# Designing a nanobody against a bacterial haloacid dehalogenase

The target is a bacterial haloacid dehalogenase: MQVVIFDFYGVIYNPLTSQPTAGLREFVELLNAQAVHCGVASSTQSSTIETFLQEHGLDSYFPVVIGSDKVTRIKPDPECYRAVAKAYTVQPADCIVIDDSLDAVAEAKQAGFETVFFGNDLDSFEKIATLLKL

The starting nanobody, numbered sequentially along its chain, is: QVQLQESGGGLVQPGGSLRLSCAASGSISSIFRVGWYRQAPGKQREQVATIFRNGVIIYADSVKGRFTISRDNAKNTVYLQMNSLKPEDTAVYYCNAFDFLGGGGYDDSWGQGTQVTVSS

The predicted pose of the binder on its target:
Amino acid sequence: MQVVIFDFYGVIYNPLTSQPTAGLREFVELLNAQAVHCGVASSTQSSTIETFLQEHGLDSYFPVVIGSDKVTRIKPDPECYRAVAKAYTVQPADCIVIDDSLDAVAEAKQAGFETVFFGNDLDSFEKIATLLKL
Amino acid sequence: QVQLQESGGGLVQPGGSLRLSCAASGSISSIFRVGWYRQAPGKQREQVATIFRNGVIIYADSVKGRFTISRDNAKNTVYLQMNSLKPEDTAVYYCNAFDFLGGGGYDDSWGQGTQVTVSS
């Protein structure tokens, strides 16, 4: 595992609170401590995501932000995930996608990414950290 | 699209040092990422050191603590200081600049490479 690719809305961004999802900062700190890199792949504009990350002191963890403005096809098309992988010069198989859309997760898996559906049994970053043995 | 020219390669003994330079034909300060890759004979090209636009730096595990990437935005130049060189560092070293153009397009610029040979 070299790169973790995060969805924005409903994964990084909690729409109920307009804050980062609980446990996100601790999770990305664990990834950083293990030299695992982080990126964002979203159908939201890159500048919106970057502004949010900066406002919450998270921008140093996410040098790669691929929003709708950096792709020709939005989710569930896997283009945005491939763009993150390309920006890190890694293969899809070196990445884990965390997304709360079943269609997006299915398409990412078909494109060769490892995937985690954010929801159901894995609805917190603490549970995902346990799954990934962080 | 930026043009890149590497220099500073050569033959060096194990334990020695070299400093590579990559001169860019235009501004590098806003480019999404700039960095160094290398390719040894019979091996795939691998990332050595990268600087992202937001200042994040990534090193390959094999060079951490020995190599240092830096840039001089005023001179449009990227550097790689290579210390404690080992025979396994022998490769052609390439400078790379990668930028997004928007709407799914990107620029991926490579220099022609500079040879580094570590041999007694």

All structures and binding effects described here are predicted by computation, and none has been measured.

## R53K

What happens when the binder's Arg53, in CDR2, becomes lysine? The variant ranks higher than the starting design and becomes the current lead. Arginine only grazes the target's Glu50, while lysine keeps the positive charge but has no lasting partner, so the contacts do not explain the gain.

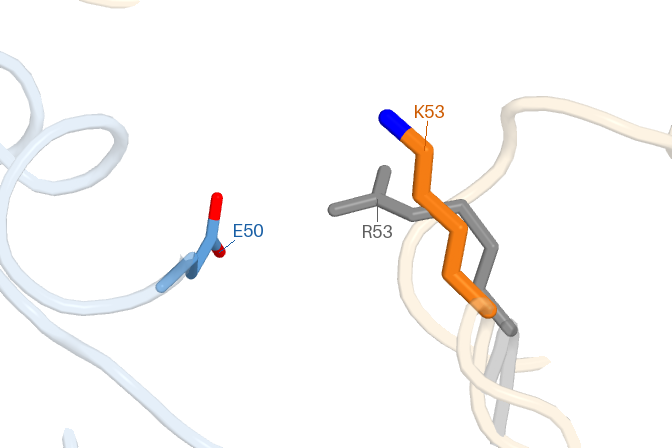
R53K near the target's Glu50, with the old side chain in gray, the new one in orange and the target residue in blue. Throughout, dashed lines are the polar contacts of just the one model drawn; the text goes by what most predictions agree on, which may be fewer bonds.

## F98H/G102R/G104S/Y106Q

How does the binder fare with four polar substitutions in CDR3? Predicted affinity falls sharply, and the changes are dropped. In the current lead, Phe98 and Tyr106 rest against the target's Lys86, and both glycines skim the surface. The variant cannot be placed on the target reliably. Lost packing or reduced loop flexibility could be responsible, but no single change can be blamed.

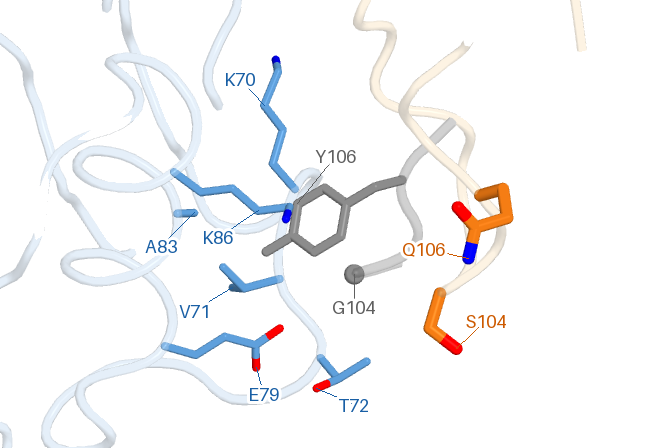
G104S and Y106Q, laid onto the earlier pose, with target residues Lys70, Val71, Thr72, Glu79, Ala83 and Lys86.

## F98L

What if Phe98 in CDR3 alone becomes leucine? This is predicted to be beneficial, and F98L joins R53K in the current lead. Leucine lies against the target's Lys86 as the ring did. Elsewhere, the binder's Phe32, Tyr37 and Phe100 gain packing with the target's Ile66, Thr89 and Ala83, respectively. A smaller hydrophobic side chain may let the surrounding surfaces settle closer together.

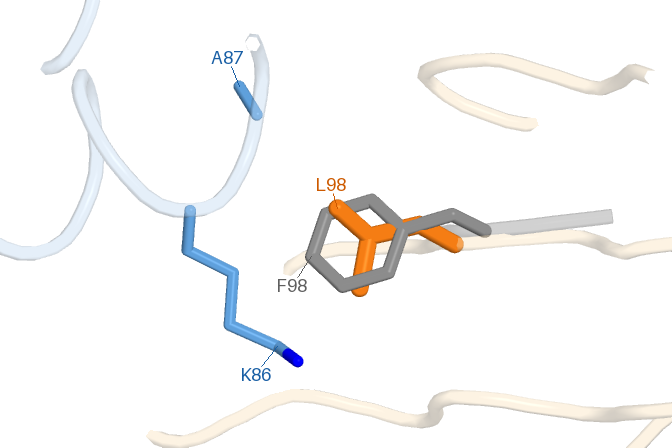
F98L with the target's Lys86 and Ala87.

## L98Q/F100I/G103L/G104W

What comes of giving CDR3 glutamine at 98, isoleucine at 100 and bulky residues at 103 and 104? The variant ranks far lower and is set aside. No dependable binding arrangement emerges. Previously, the binder's Leu98 met the target's Lys86, and Phe100 covered the target's Ile66, Lys70, Ala83 and Ala87. Disturbing that packing while replacing two flexible glycines may be too much for the loop.

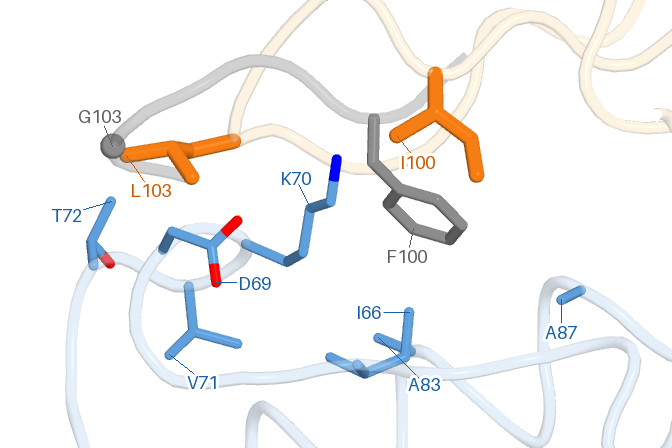
F100I and G103L with target residues Ile66, Asp69, Lys70, Val71, Thr72, Ala83 and Ala87.

## Y106E

How does glutamate compare with Tyr106 in CDR3? The change is predicted to be neutral, so the current lead stands. Tyrosine leans on the target's Lys86, whereas glutamate finds no stable partner despite its complementary charge. The binder gains packing from Gln47 to the target's Thr89 and from Phe52 to the target's Ala87, but loses other contacts, including Gly103's backbone hydrogen bond to the target's Asp69. These shifts may cancel out.

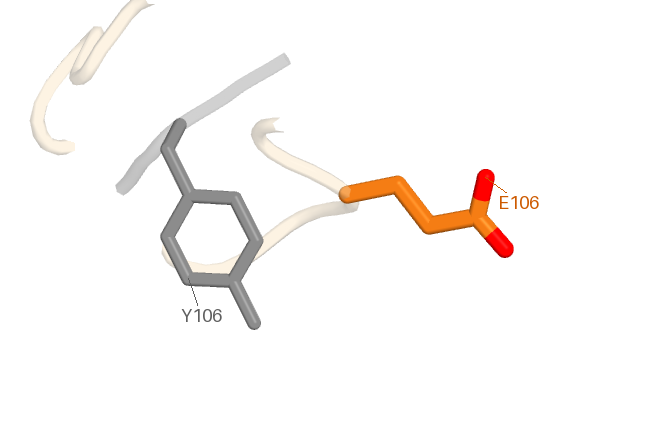
Y106E, with the old binder laid onto the new pose.

## G103L

What does leucine do in place of Gly103 in CDR3? Predicted affinity falls, and glycine stays. The backbone hydrogen bond to the target's Asp69 survives and another forms with the target's Thr72, so the contacts do not account for the loss. One possibility is that a bulky residue strains this part of the loop.

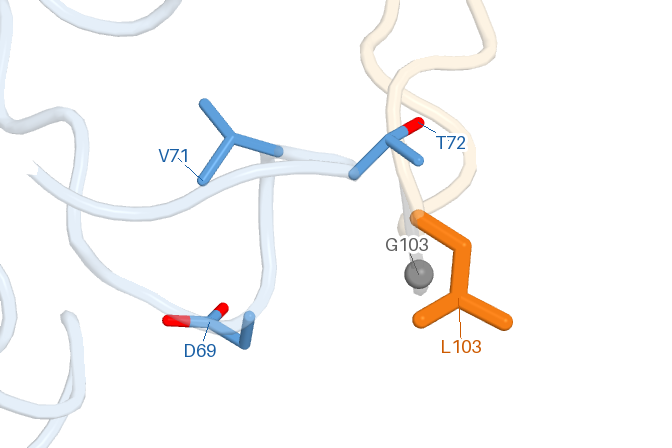
G103L with the target's Asp69, Val71 and Thr72.

## G105W

What about tryptophan at Gly105, further along CDR3? This variant ranks lower and is not kept. Glycine sits at the fringe of the target's Lys70 and Glu79, and tryptophan makes no persistent contact. The large ring probably restricts the backbone without offering any packing in return.

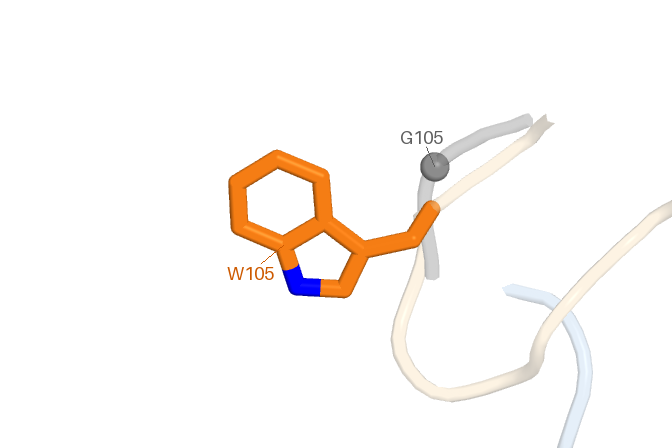
A close-up of G105W.

## F32Y/F100G/G103A/Y106F

How does tyrosine at 32 in CDR1 combine with glycine at 100, alanine at 103 and phenylalanine at 106 in CDR3? The set is predicted to be strongly deleterious and is discarded. The binder's Tyr32 keeps the target's Val64 and Ala87 but loses Ile66 and Lys70. Gly100 gives up all the old ring's packing, and hydrogen bonds to the target's Asp69 and Asp59 disappear. The binder's Phe106 spreads over the target's Ile66, Ala83, Lys86 and Ala87, apparently without making up for the combined losses.

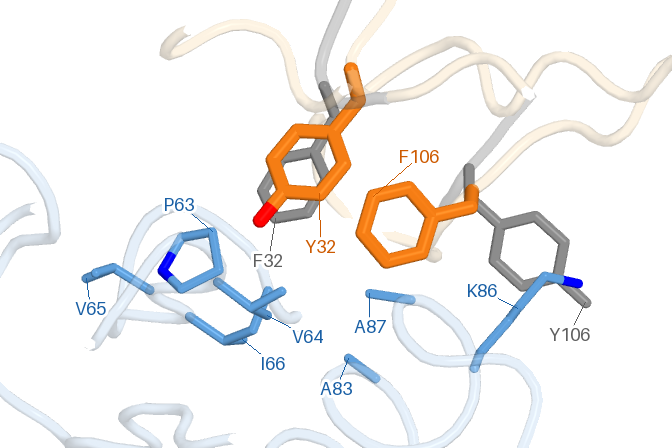
F32Y and Y106F with target residues Pro63, Val64, Val65, Ile66, Ala83, Lys86 and Ala87.

## S29L

Does it matter if Ser29 in CDR1 becomes leucine? The ranking is about the same, and the current lead is retained. Neither side chain engages the target consistently, which probably explains why polar and hydrophobic residues serve equally here.

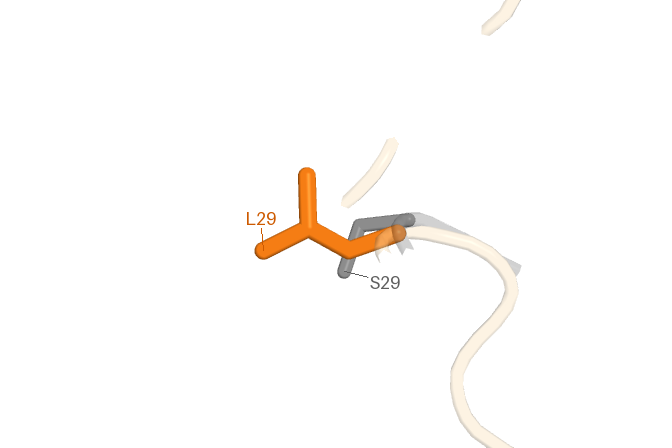
A close-up of S29L.

## F32W

What is the effect of enlarging Phe32 in CDR1 to tryptophan? Predicted affinity falls steeply, so phenylalanine remains. It reaches the target's Val64, Ile66, Lys70 and Ala87, whereas tryptophan holds only Val64 and Ala87. Tyrosine loses the same contacts in the earlier combination, suggesting that this largely hydrophobic patch fits a plain phenyl ring better than a larger, more polar one.

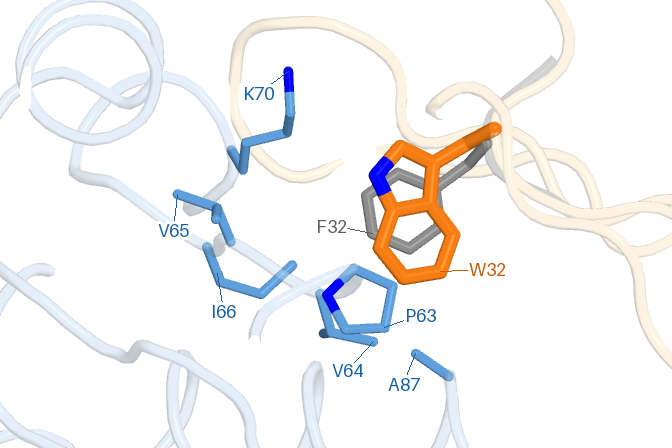
F32W with target residues Pro63, Val64, Val65, Ile66, Lys70 and Ala87.

## D108I

What follows from exchanging Asp108 in CDR3 for isoleucine? The change is predicted to be deleterious and is left behind. Aspartate lies against the target's Lys86 and forms a salt bridge with it, while isoleucine hardly reaches it. Losing the charge pair is the likely cost.

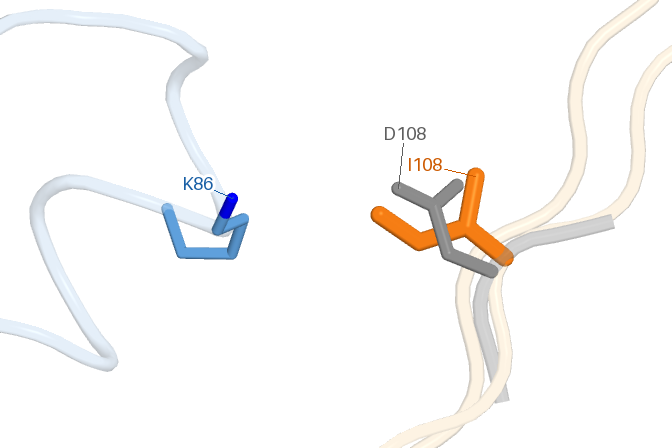
D108I with the target's Lys86.

## S29L/V34I/G102S/Y106E

What happens when leucine at 29 and isoleucine at 34 in CDR1 accompany serine at 102 and glutamate at 106 in CDR3? Predicted affinity rises, and all four changes enter the current lead. The binder's Glu106 packs against the target's Lys86, as tyrosine did, and adds a salt bridge. Binder residues 29 and 34 still have no regular target contact, and Ser102, like glycine, only brushes the target's Asp69.

Among other shifts, the binder's Gly105 gains a backbone hydrogen bond to the target's Lys70, while Phe32 and Phe100 let go of the target's Ala87. The salt bridge is a tempting explanation, but Y106E alone is predicted to be neutral, as is S29L, so the gain can be assigned only to the set.

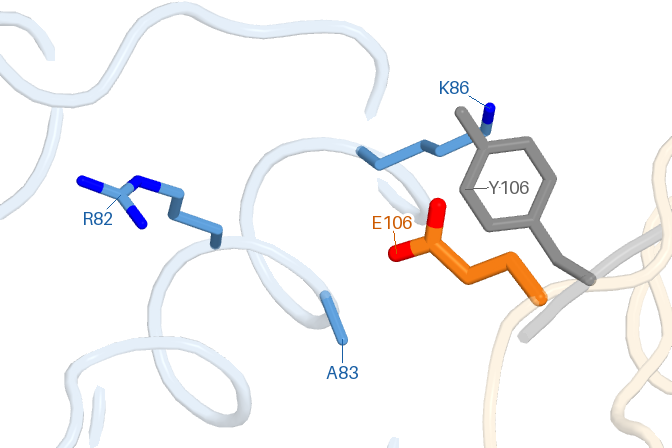
Y106E with the target's Arg82, Ala83 and Lys86.

## F52A/V56P/L98I/E106R

How do alanine at 52 and proline at 56 in CDR2 fare alongside isoleucine at 98 and arginine at 106 in CDR3? The variant ranks far below the current lead and goes no further. Its position on the target is uncertain. Alanine removes a ring that covered the target's Pro63, Val64, Ala87 and Tyr88, proline constrains the backbone, and arginine reverses a charge paired with the target's Lys86. Any of these, or the altered branching at 98, could contribute.

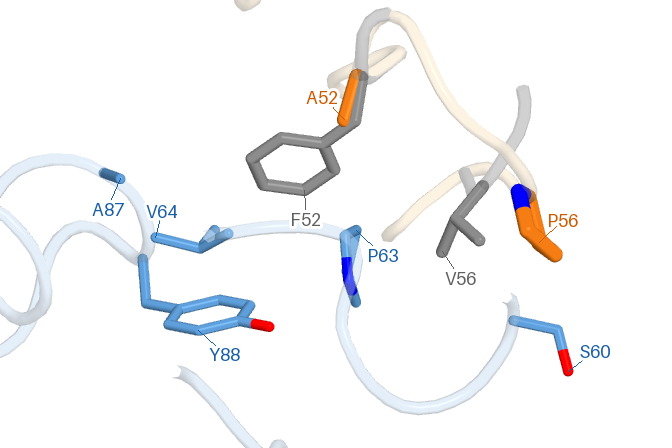
F52A and V56P, laid onto the earlier pose, with target residues Ser60, Pro63, Val64, Ala87 and Tyr88.

## I58V

What if Ile58 in CDR2 is shortened to valine? Predicted affinity holds about level, and isoleucine stays. Both residues nestle against the target's His37 and Tyr88, so isoleucine's extra carbon seems to add little.

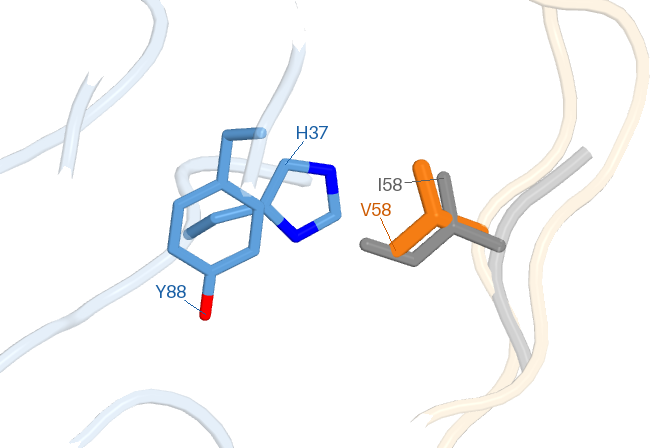
I58V with the target's His37 and Tyr88.

## G103A

How does CDR3 respond to alanine alone at Gly103? The change is predicted to be neutral and is not adopted. In the current lead, this position makes only glancing contact with the target's Val71 and Thr72, and alanine does likewise. A methyl group may fit more easily than leucine's side chain, although leucine was tried in an earlier design.

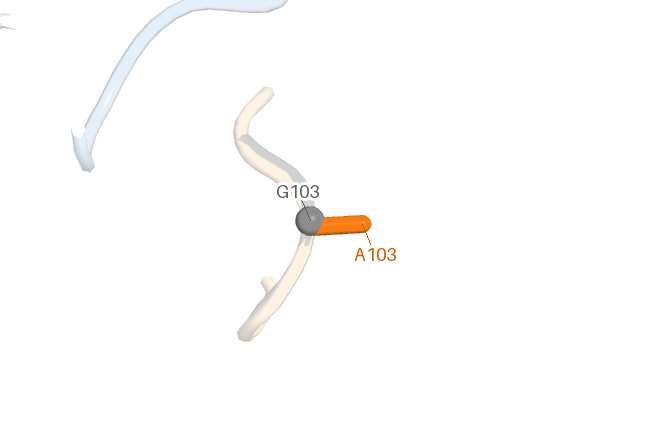
A close-up of G103A.

## F100Q

What does glutamine do in place of Phe100 in CDR3? The variant ranks much lower, and phenylalanine is kept. The ring packs against the target's Ile66, Lys70 and Ala83, while glutamine finds no steady hold. The binder shifts, with its Leu101 moving onto the target's Ile66 and its Phe32 trading the target's Ile66 and Lys70 for Ala87. This suggests that the hydrophobic ring helps set the orientation of the whole nanobody.

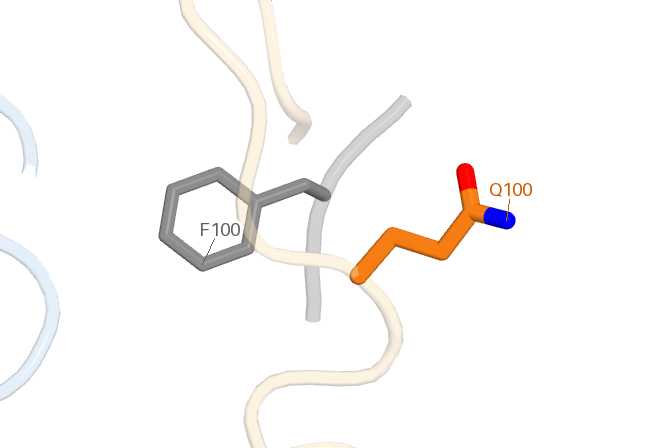
F100Q, with the old binder laid onto the new pose.

## N54L

What results when Asn54 in CDR2 becomes leucine? This is predicted to be strongly deleterious, leaving the current lead in place. Asparagine hydrogen bonds to the backbone of the target's Asp59 and rests on its Pro63. Leucine, similar in size but nonpolar, does neither. Further away, the binder's Gly105 loses its bond to the target's Lys70, though the binder's Arg33 regains one to the target's Thr89.

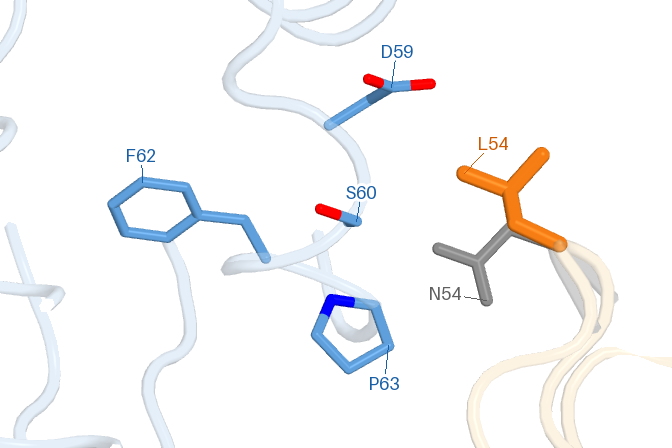
N54L with target residues Asp59, Ser60, Phe62 and Pro63.

## N54T

And what if the binder's Asn54 becomes threonine? The variant ranks about level with the current lead, which keeps asparagine. Threonine also lacks the hydrogen bond to the target's Asp59, but stays against its Pro63. The missing bond alone is therefore unlikely to explain leucine's result, and a compact polar residue that preserves the packing may be what counts.

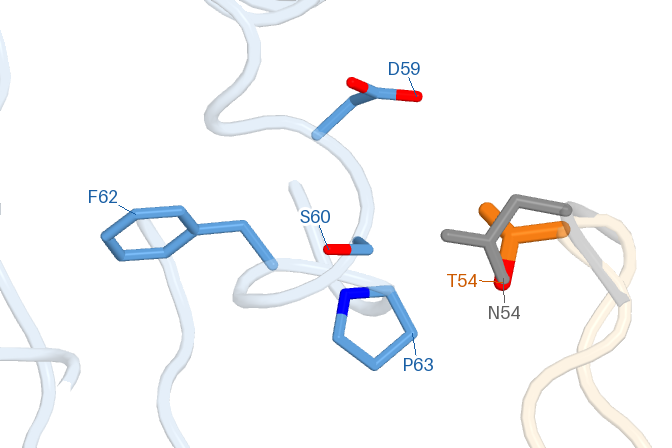
N54T with target residues Asp59, Ser60, Phe62 and Pro63.

## The final design and what the predictions favor

The best design carries S29L/V34I/R53K/F98L/G102S/Y106E and ranks far higher than the start, with a confidently predicted interface.

Its sequence is: QVQLQESGGGLVQPGGSLRLSCAASGSILSIFRIGWYRQAPGKQREQVATIFKNGVIIYADSVKGRFTISRDNAKNTVYLQMNSLKPEDTAVYYCNALDFLSGGGEDDSWGQGTQVTVSS

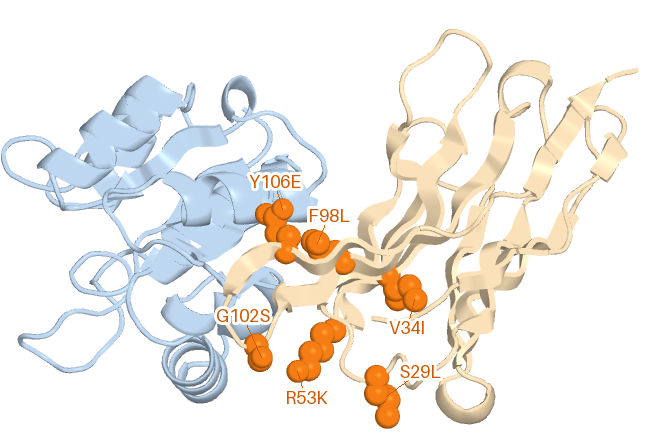
The final complex, with the target in pale blue, the binder in pale orange and side chains that differ from the start as orange spheres.

The predictions favor phenylalanine at binder positions 32 and 100, which together cover the target's Val64, Ile66, Lys70 and Ala83. In CDR2, Phe52 and Val56 extend this hydrophobic surface over the target's Pro63, though neither is tested alone. Binder position 54 suits asparagine or threonine, and 58 accepts isoleucine or valine against the target's His37 and Tyr88.

Around the target's Lys86, the favored binder has leucine at 98 for packing and aspartate at 108 for a salt bridge. Glutamate at 106 adds another charge pair, but accompanies a gain only in combination. The binder's Arg33, Tyr37 and Gln47, which are never varied, hold the target's stretch from Lys86 to Thr89.

The predictions disfavor tryptophan at binder position 32, glutamine at 100, leucine at 54 and isoleucine at 108. They also favor keeping the glycine-rich part of CDR3 small, with glycine or alanine at 103 and glycine at 105, where the backbone itself bonds to the target.